# Nanobody substitutions against an Acinetobacter DUF2750 protein

A phenylalanine on a loop, close to helices bearing both hydrophobic and acidic side chains, marks the site examined here on the DUF2750 domain-containing protein from Acinetobacter.

Target sequence: MLILGKLKNNHTFWNVDYMEVTLDQVRSVFEDVRQNRMTREEASVWAFSVISASDNDSLTLIPNEKKDKVWKGIEFLGGIDLIGIPDGYLFNEEDIIIAMTELI

Starting nanobody sequence: EVQLVESGGGLVQPGGSLTLSCAASGFTFRLVVMAWYRQAPGKKRELVAGVLSNVYTRYMDSVKGRFTISRDNAKNSVYLQMNSLRAEDTAVYYCAAYVFLSGGGVDAYWGQGTLVTVSS

The predicted pose of the binder on its target:
Amino acid sequence: MLILGKLKNNHTFWNVDYMEVTLDQVRSVFEDVRQNRMTREEASVWAFSVISASDNDSLTLIPNEKKDKVWKGIEFLGGIDLIGIPDGYLFNEEDIIIAMTELI
Amino acid sequence: EVQLVESGGGLVQPGGSLTLSCAASGFTFRLVVMAWYRQAPGKKRELVAGVLSNVYTRYMDSVKGRFTISRDNAKNSVYLQMNSLRAEDTAVYYCAAYVFLSGGGVDAYWGQGTLVTVSS
Repeated sequence: MLILGKLKNNHTFWNVDYMEVTLDQVRSVFEDVRQNRMTREEASVWAFSVISASDNDSLTLIPNEKKDKVWKGIEFLGGIDLIGIPDGYLFNEEDIIIAMTELI
Repeated sequence: EVQLVESGGGLVQPGGSLTLSCAASGFTFRLVVMAWYRQAPGKKRELVAGVLSNVYTRYMDSVKGRFTISRDNAKNSVYLQMNSLRAEDTAVYYCAAYVFLSGGGVDAYWGQGTLVTVSS
């Protein structure tokens, strides 16, 4: 059961304030995870707070011409702590580097 | 009510090809990750391939160059093209969908599996 998936109830506690998210902020979160300044679980919690703001029409992605890249980065970070069997995480450290260079 | 419907499994000779399909229903646009897992007799279930946001794919090493995952977000479907099949690819293949929920959290959903047998 737990090996096959996960559920994060703690992500539902976020009260949505107006939120602006920049491409540089997303890149910083990727780098913080890669440098072990932030755990994958912490990055996922942050990403879900952004997704929650989007769901409540309280999100602006900056710059507007790169908003698709910003959003794709948020989506990746939301899933960064998913578990893949037997390798531990679904996405390994090489996958994070590839996402940084090709996705955002 | 989320449902995953797998199809395309069967018996095939070594060197042959199969295409697996998985259609997901009962959820909204927040589906972010779809994946194929497999479980051979006596072994643990393992990730075969996954796709995130239509742009990022991952494969286990033993299937790289032989298997291709793809997805169609309009149909909430994922496909696994399996070429150059080997006896070691014999397994029950499971579709998984990781659905990002409004307000946070992720639910994982699993299909019932489709059997692929590679045998002479």

All structures and binding outcomes are predictions, with no measured affinities behind them. Residues are numbered sequentially along each chain, not by an antibody scheme. Each mutant is made from the running best, initially the starting nanobody, and compared with it.

## The CDR3 and CDR2 loops

G105K, in CDR3, leaves computed binding about the same. It puts a long, positively charged side chain where there was none. Neither the start nor the mutant can be placed reliably on the target, so there are no contacts to interpret, and Gly105 stays.

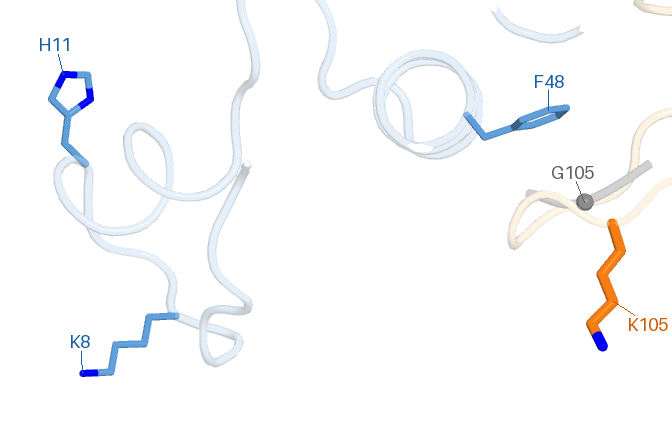
G105K with target Lys8, His11 and Phe48, the old residue in gray, the new one in orange and the target's residues in blue. These views use one predicted model apiece and draw its polar contacts as dashes; the text follows the consensus of the predictions, so the two can differ.

With R58Y, in CDR2, computed binding goes down. A neutral aromatic ring replaces a flexible, charged side chain, but the binder's placement remains too uncertain to explain the loss. Arg58 is retained.

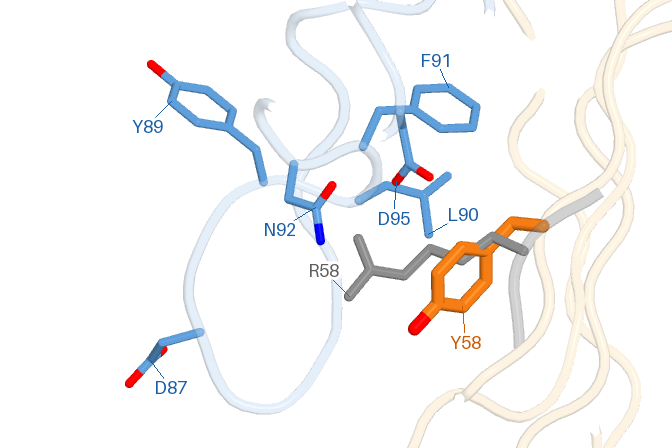
R58Y with target Leu90, Phe91, Asn92 and Asp95.

Pairing S53H in CDR2 with F100N in CDR3 also sends computed binding down. One substitution enlarges a small polar residue, and the other trades a hydrophobic ring for an amide. No dependable complex emerges, the two effects cannot be separated, and neither change is kept.

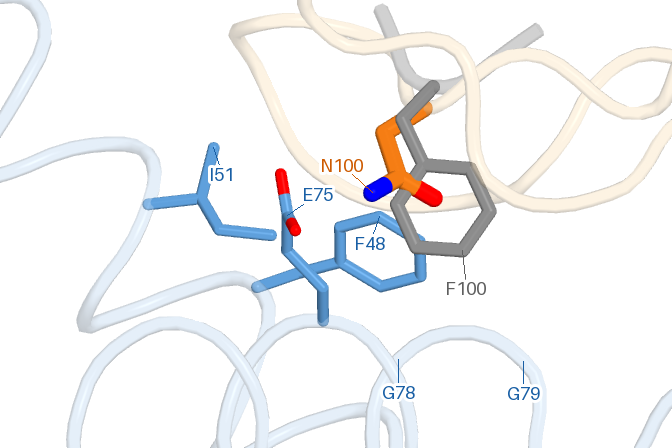
F100N with target Phe48, Ile51, Glu75, Gly78 and Gly79.

For F100R, computed binding goes up sharply. The design with Phe100 has no settled position on the target, whereas this mutant does. Its Arg100 lies against target Phe48, hydrogen-bonds to the backbone of Gly78 and forms a salt bridge with Asp81. Arginine probably suits this spot because it can pack beside a ring while giving the nearby acid a charged partner, which phenylalanine cannot. This mutant becomes the running best.

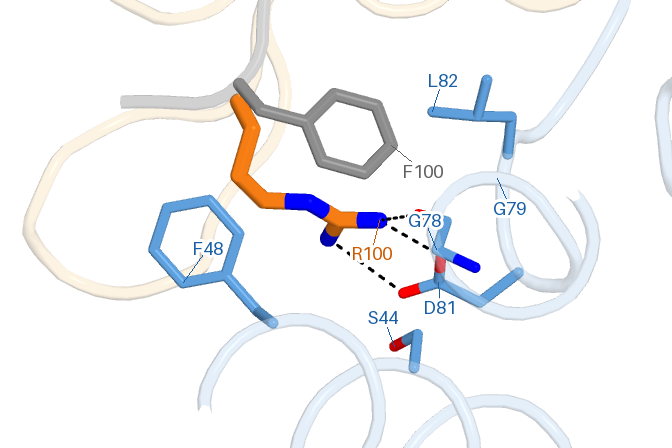
F100R with target Phe48, Gly78, Asp81 and Leu82.

## The surface from target Lys72 to Asp95

V55E, in CDR2, takes computed binding far down. Binder Val55 rests against target Lys72 and Glu75, and with glutamate there the complex is no longer well defined. Although an acid might pair with the lysine, repulsion from Glu75 and the loss of nonpolar packing plausibly matter more. Val55 stays.

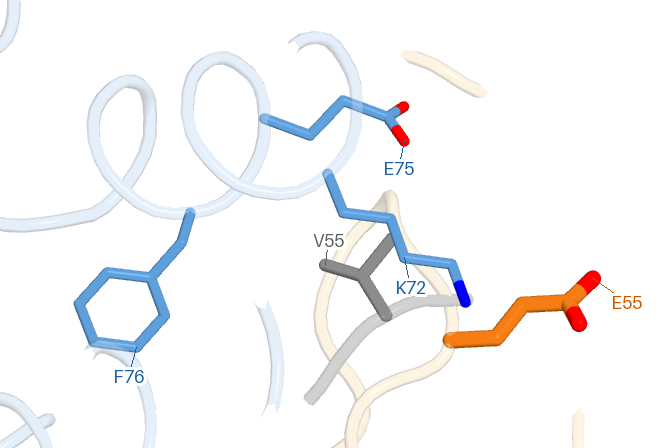
V55E with target Lys72, Glu75 and Phe76.

When V33I in CDR1 accompanies Y56T in CDR2, computed binding goes down steeply. In the running best, Val33 touches target Leu82, Leu90 and Phe91, while binder Tyr56 packs against target Phe76, Phe91, Asp95 and Ile98 and hydrogen-bonds to Asp95. The mutant has no reliable placement and is set aside. Threonine is probably too small to cover the same patch, though the extra bulk at position 33 may contribute.

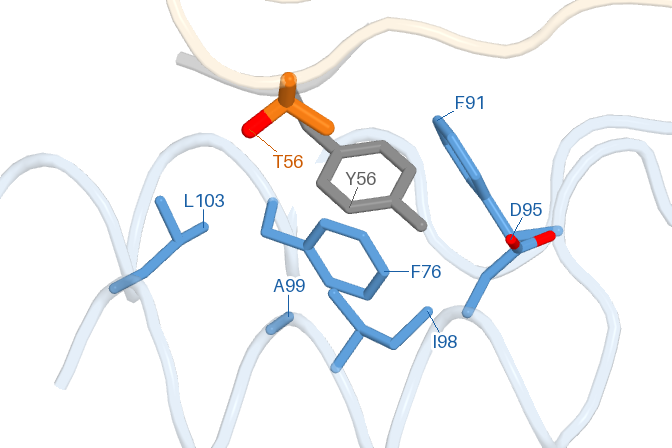
Y56T with target Phe76, Phe91, Asp95 and Ile98.

R58P drives computed binding down by a wide margin. Binder Arg58 hydrogen-bonds to the backbone of target Leu90, lies along Phe91 and Asp95, and forms a salt bridge with that aspartate. Proline, which has no charge or hydrogen-bond donor, keeps only the Phe91 contact. Elsewhere, binder Arg30 and Leu31 gain packing while Val32, Leu52 and Val55 lose some, suggesting a shifted fit that does not repay the lost polar bonds. The running best is unchanged.

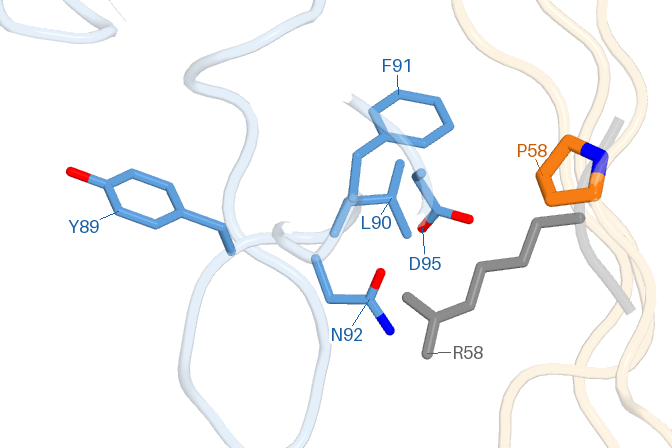
R58P with target Leu90, Phe91 and Asp95.

With V55A, computed binding again goes far down, and Val55 is retained. Alanine lacks the branches that valine sets against target Lys72 and Glu75, and the binder's position becomes uncertain. Because this substitution adds no charge, lost packing is the simplest explanation that covers both alanine and glutamate.

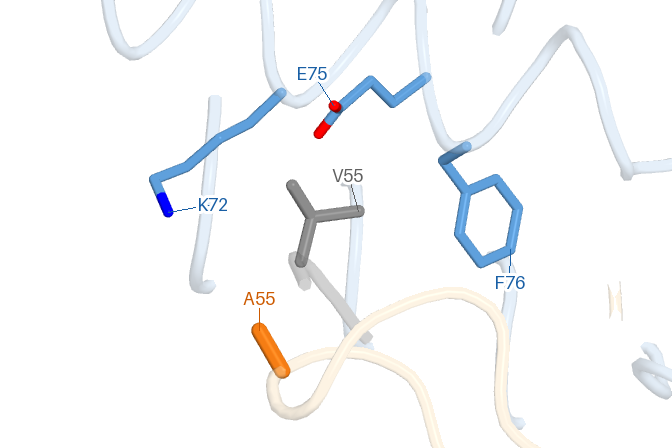
V55A with target Lys72, Glu75 and Phe76.

Y56I and R58V together bring computed binding down heavily. These branched hydrocarbon side chains cannot reproduce the tyrosine's hydrogen bond or the arginine's salt bridge to target Asp95, and the ring beside target Phe76 and Phe91 is gone. No trustworthy complex remains. Either substitution could be responsible, and both are dropped.

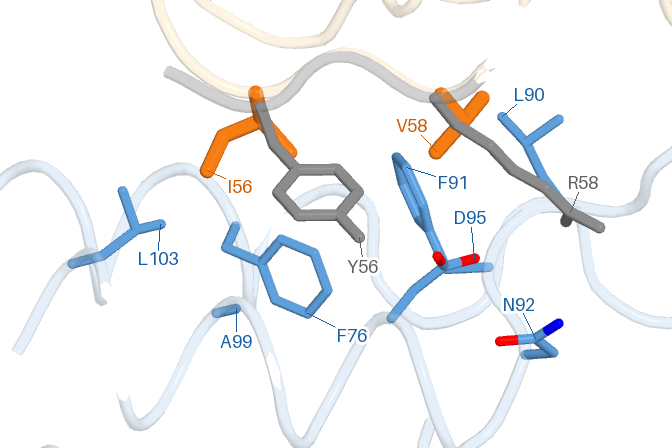
Y56I and R58V with target Phe76, Leu90, Phe91 and Asp95.

When R58K is combined with A108L in CDR3, computed binding goes up substantially. Binder Lys58 preserves the arginine's interactions with target Leu90, Phe91 and Asp95, including the salt bridge. Binder Ala108 has no lasting contact, but the longer leucine reaches target Ile85. Binder Val32 meanwhile loses its contact with target Leu82. The added hydrophobic packing is a plausible source of the gain, although no mutant isolates it. Both substitutions enter the running best.

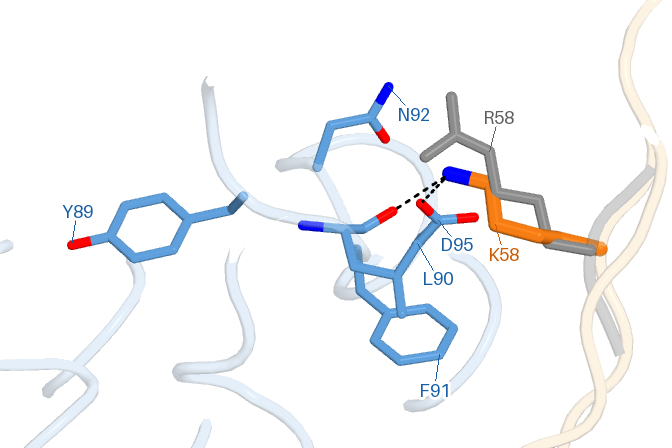
R58K with target Leu90, Phe91, Asn92 and Asp95.

## CDR1 and the target loop around Leu82

F29G, in CDR1, moves computed binding up and is carried forward. Neither phenylalanine nor glycine makes a persistent target contact here, and neighbouring binder Arg30 stops packing against target Phe48. The contacts do not explain the gain, which might reflect a change in the loop's shape or flexibility.

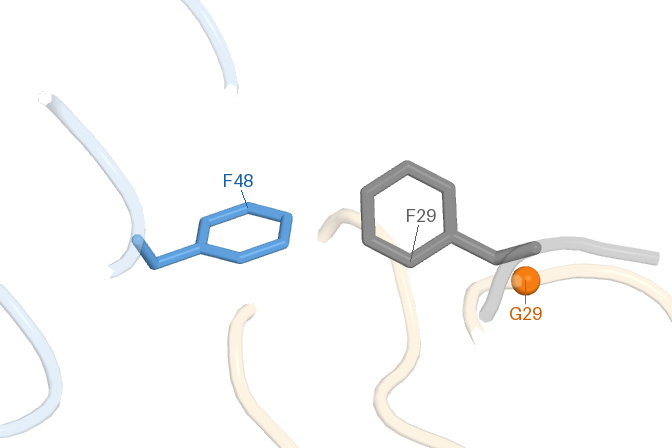
F29G with target Phe48.

With R30I in CDR1 and Y98L in CDR3, computed binding goes down. Binder Arg30 touches target Ile51 and forms a salt bridge with Asp55, whereas isoleucine meets Phe48 instead. Binder Tyr98 packs against target Leu82 and Leu90 and hydrogen-bonds to the backbone of Ile83, but its replacement only grazes the two leucines. Binder Val32 regains target Leu82, while binder Leu47 loses target Leu90. Each substitution removes a polar interaction, so either may account for the decline, and neither is kept.

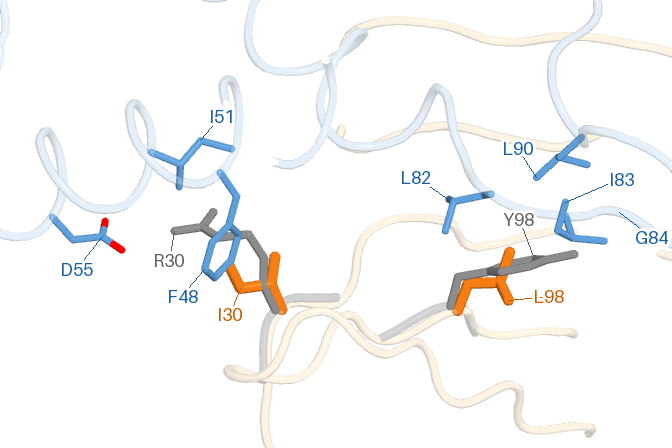
Y98L and R30I with target Phe48, Ile51, Asp55, Leu82, Ile83 and Leu90.

V33F with Y56F leaves computed binding essentially level. Binder Phe33 meets the same target residues as valine: Leu82, Leu90 and Phe91. Binder Phe56 keeps the tyrosine's packing, which now includes target Ala99, but lacks its hydrogen bond to Asp95. Binder Val32 picks up target Leu82, and binder Leu47 and Tyr98 lose target Leu90. The site appears to accommodate a larger nonpolar residue at position 33, at least in this pairing, but the running best stands.

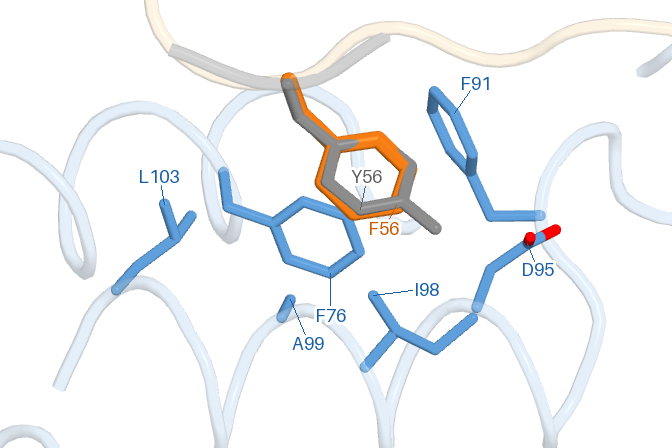
Y56F with target Phe76, Phe91, Asp95, Ile98 and Ala99.

For V33Y together with L52I in CDR2, computed binding goes down. Both positions keep their partners, with binder Tyr33 against target Leu82, Leu90 and Phe91 and binder Ile52 against target Phe76, Gly79 and Phe91. The losses lie elsewhere, as binder Leu47 leaves target Leu90 and binder Leu108 leaves target Ile85. A hydroxyl in a hydrophobic patch, or altered branching at position 52, may nudge the binder out of place. The pair is not adopted.

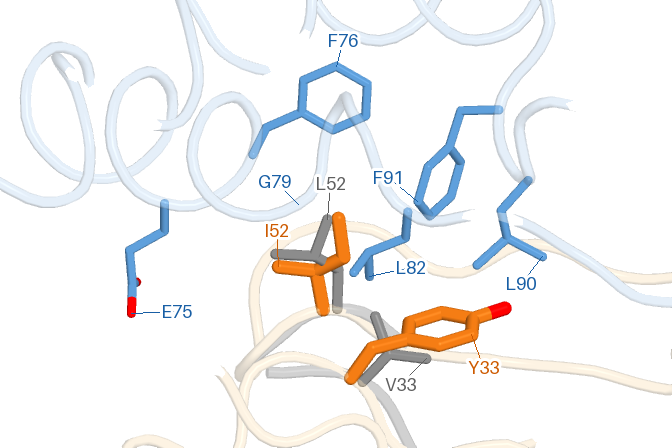
L52I and V33Y with target Phe76, Gly79, Leu82, Leu90 and Phe91.

## The rim and the patch around target Phe76

N54Y, in CDR2, makes little difference to computed binding. The asparagine has no consistent partner, while tyrosine reaches target Trp71 and Lys72. This extra packing at the edge of the site apparently adds little, and Asn54 remains.

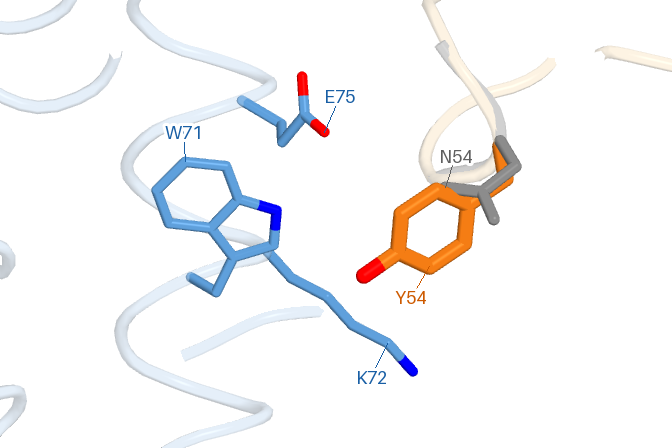
N54Y with target Trp71, Lys72 and Glu75.

With Y56F alone, computed binding holds steady. The ring still contacts target Phe76, Phe91, Asp95, Ile98 and Ala99, and only the hydrogen bond to Asp95 disappears. This isolates the hydroxyl and suggests that the ring supplies most of the position's value. The running best keeps Tyr56.

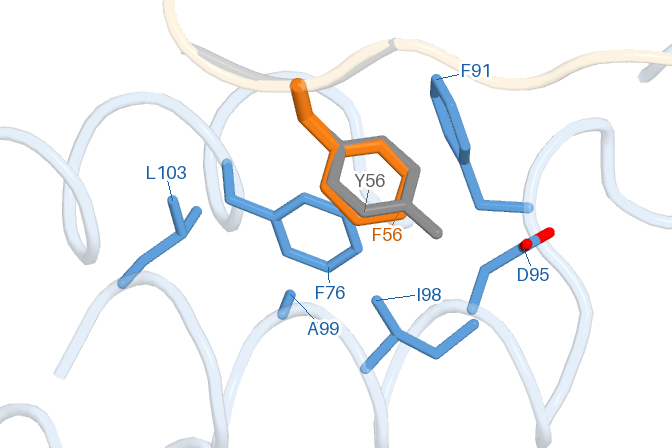
Y56F with target Phe76, Phe91, Asp95, Ile98, Ala99 and Leu103.

L101G, in CDR3, leaves computed binding about where it was. Leucine and glycine alike only brush target Phe48, so removing the side chain probably costs little packing. Leu101 stays.

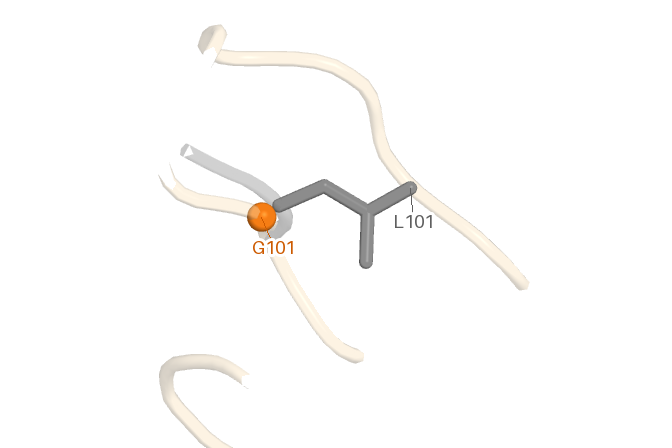
L101G, with no target residue near enough to be drawn.

Combining L52F with Y98S sends computed binding far down. Binder Phe52 retains target Gly79 and Phe91 but loses Phe76. Binder Ser98 makes no stable contact, giving up the packing against target Leu82 and Leu90 and the hydrogen bond to Ile83. Binder Val33 also parts from target Leu82 and Phe91. Crowding at position 52 and a gap at position 98 could both disturb the hydrophobic centre, and neither substitution is kept.

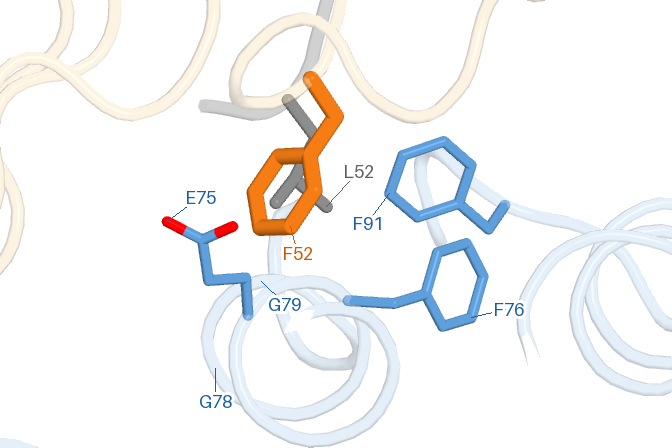
L52F with target Phe76, Gly79 and Phe91.

## The whole interface

The best design overall carries F29G, R58K, F100R and A108L. Its computed binding is far above that of the start, and its interface is predicted with confidence.

Best sequence: EVQLVESGGGLVQPGGSLTLSCAASGFTGRLVVMAWYRQAPGKKRELVAGVLSNVYTKYMDSVKGRFTISRDNAKNSVYLQMNSLRAEDTAVYYCAAYVRLSGGGVDLYWGQGTLVTVSS

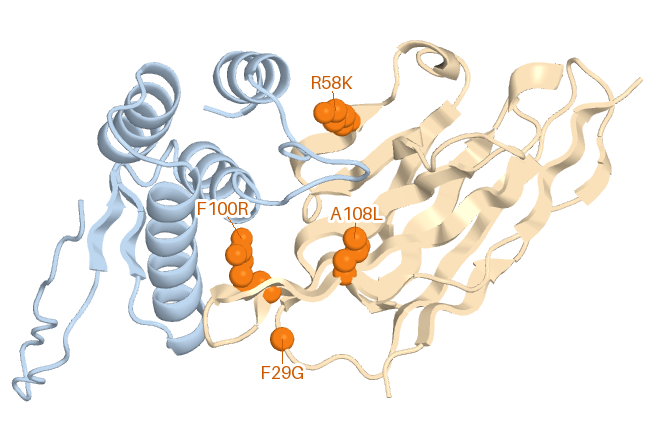
The whole complex, with the target in pale blue, the binder in pale orange and the side chains that differ from the start as orange spheres.

The predictions favor a binder that covers the hydrophobic surface formed by target Phe76, Leu82, Leu90 and Phe91. That coverage comes from an aromatic ring at binder position 56, either tyrosine or phenylalanine, and a nonpolar residue at 33, together with Leu52 and Tyr98. The evidence for positions 33, 52 and 98 comes only from paired substitutions. Binder Val55 supplies compact packing against target Lys72 and Glu75, while binder Leu108 joins framework Tyr37 and Trp110 around target Ile85.

Around this centre, the models favor long, positively charged side chains facing the target's acids. The clearest case is binder Arg100 at target Asp81, accompanied by binder Lys58 at target Asp95 and binder Arg30 at target Asp55. Glycine is preferred to phenylalanine at binder position 29, while the changes tried at 54 and 101 matter little. The predictions argue against alanine or glutamate at 55, against proline or tyrosine at 58, and against combinations that remove the ring at 56 or 98.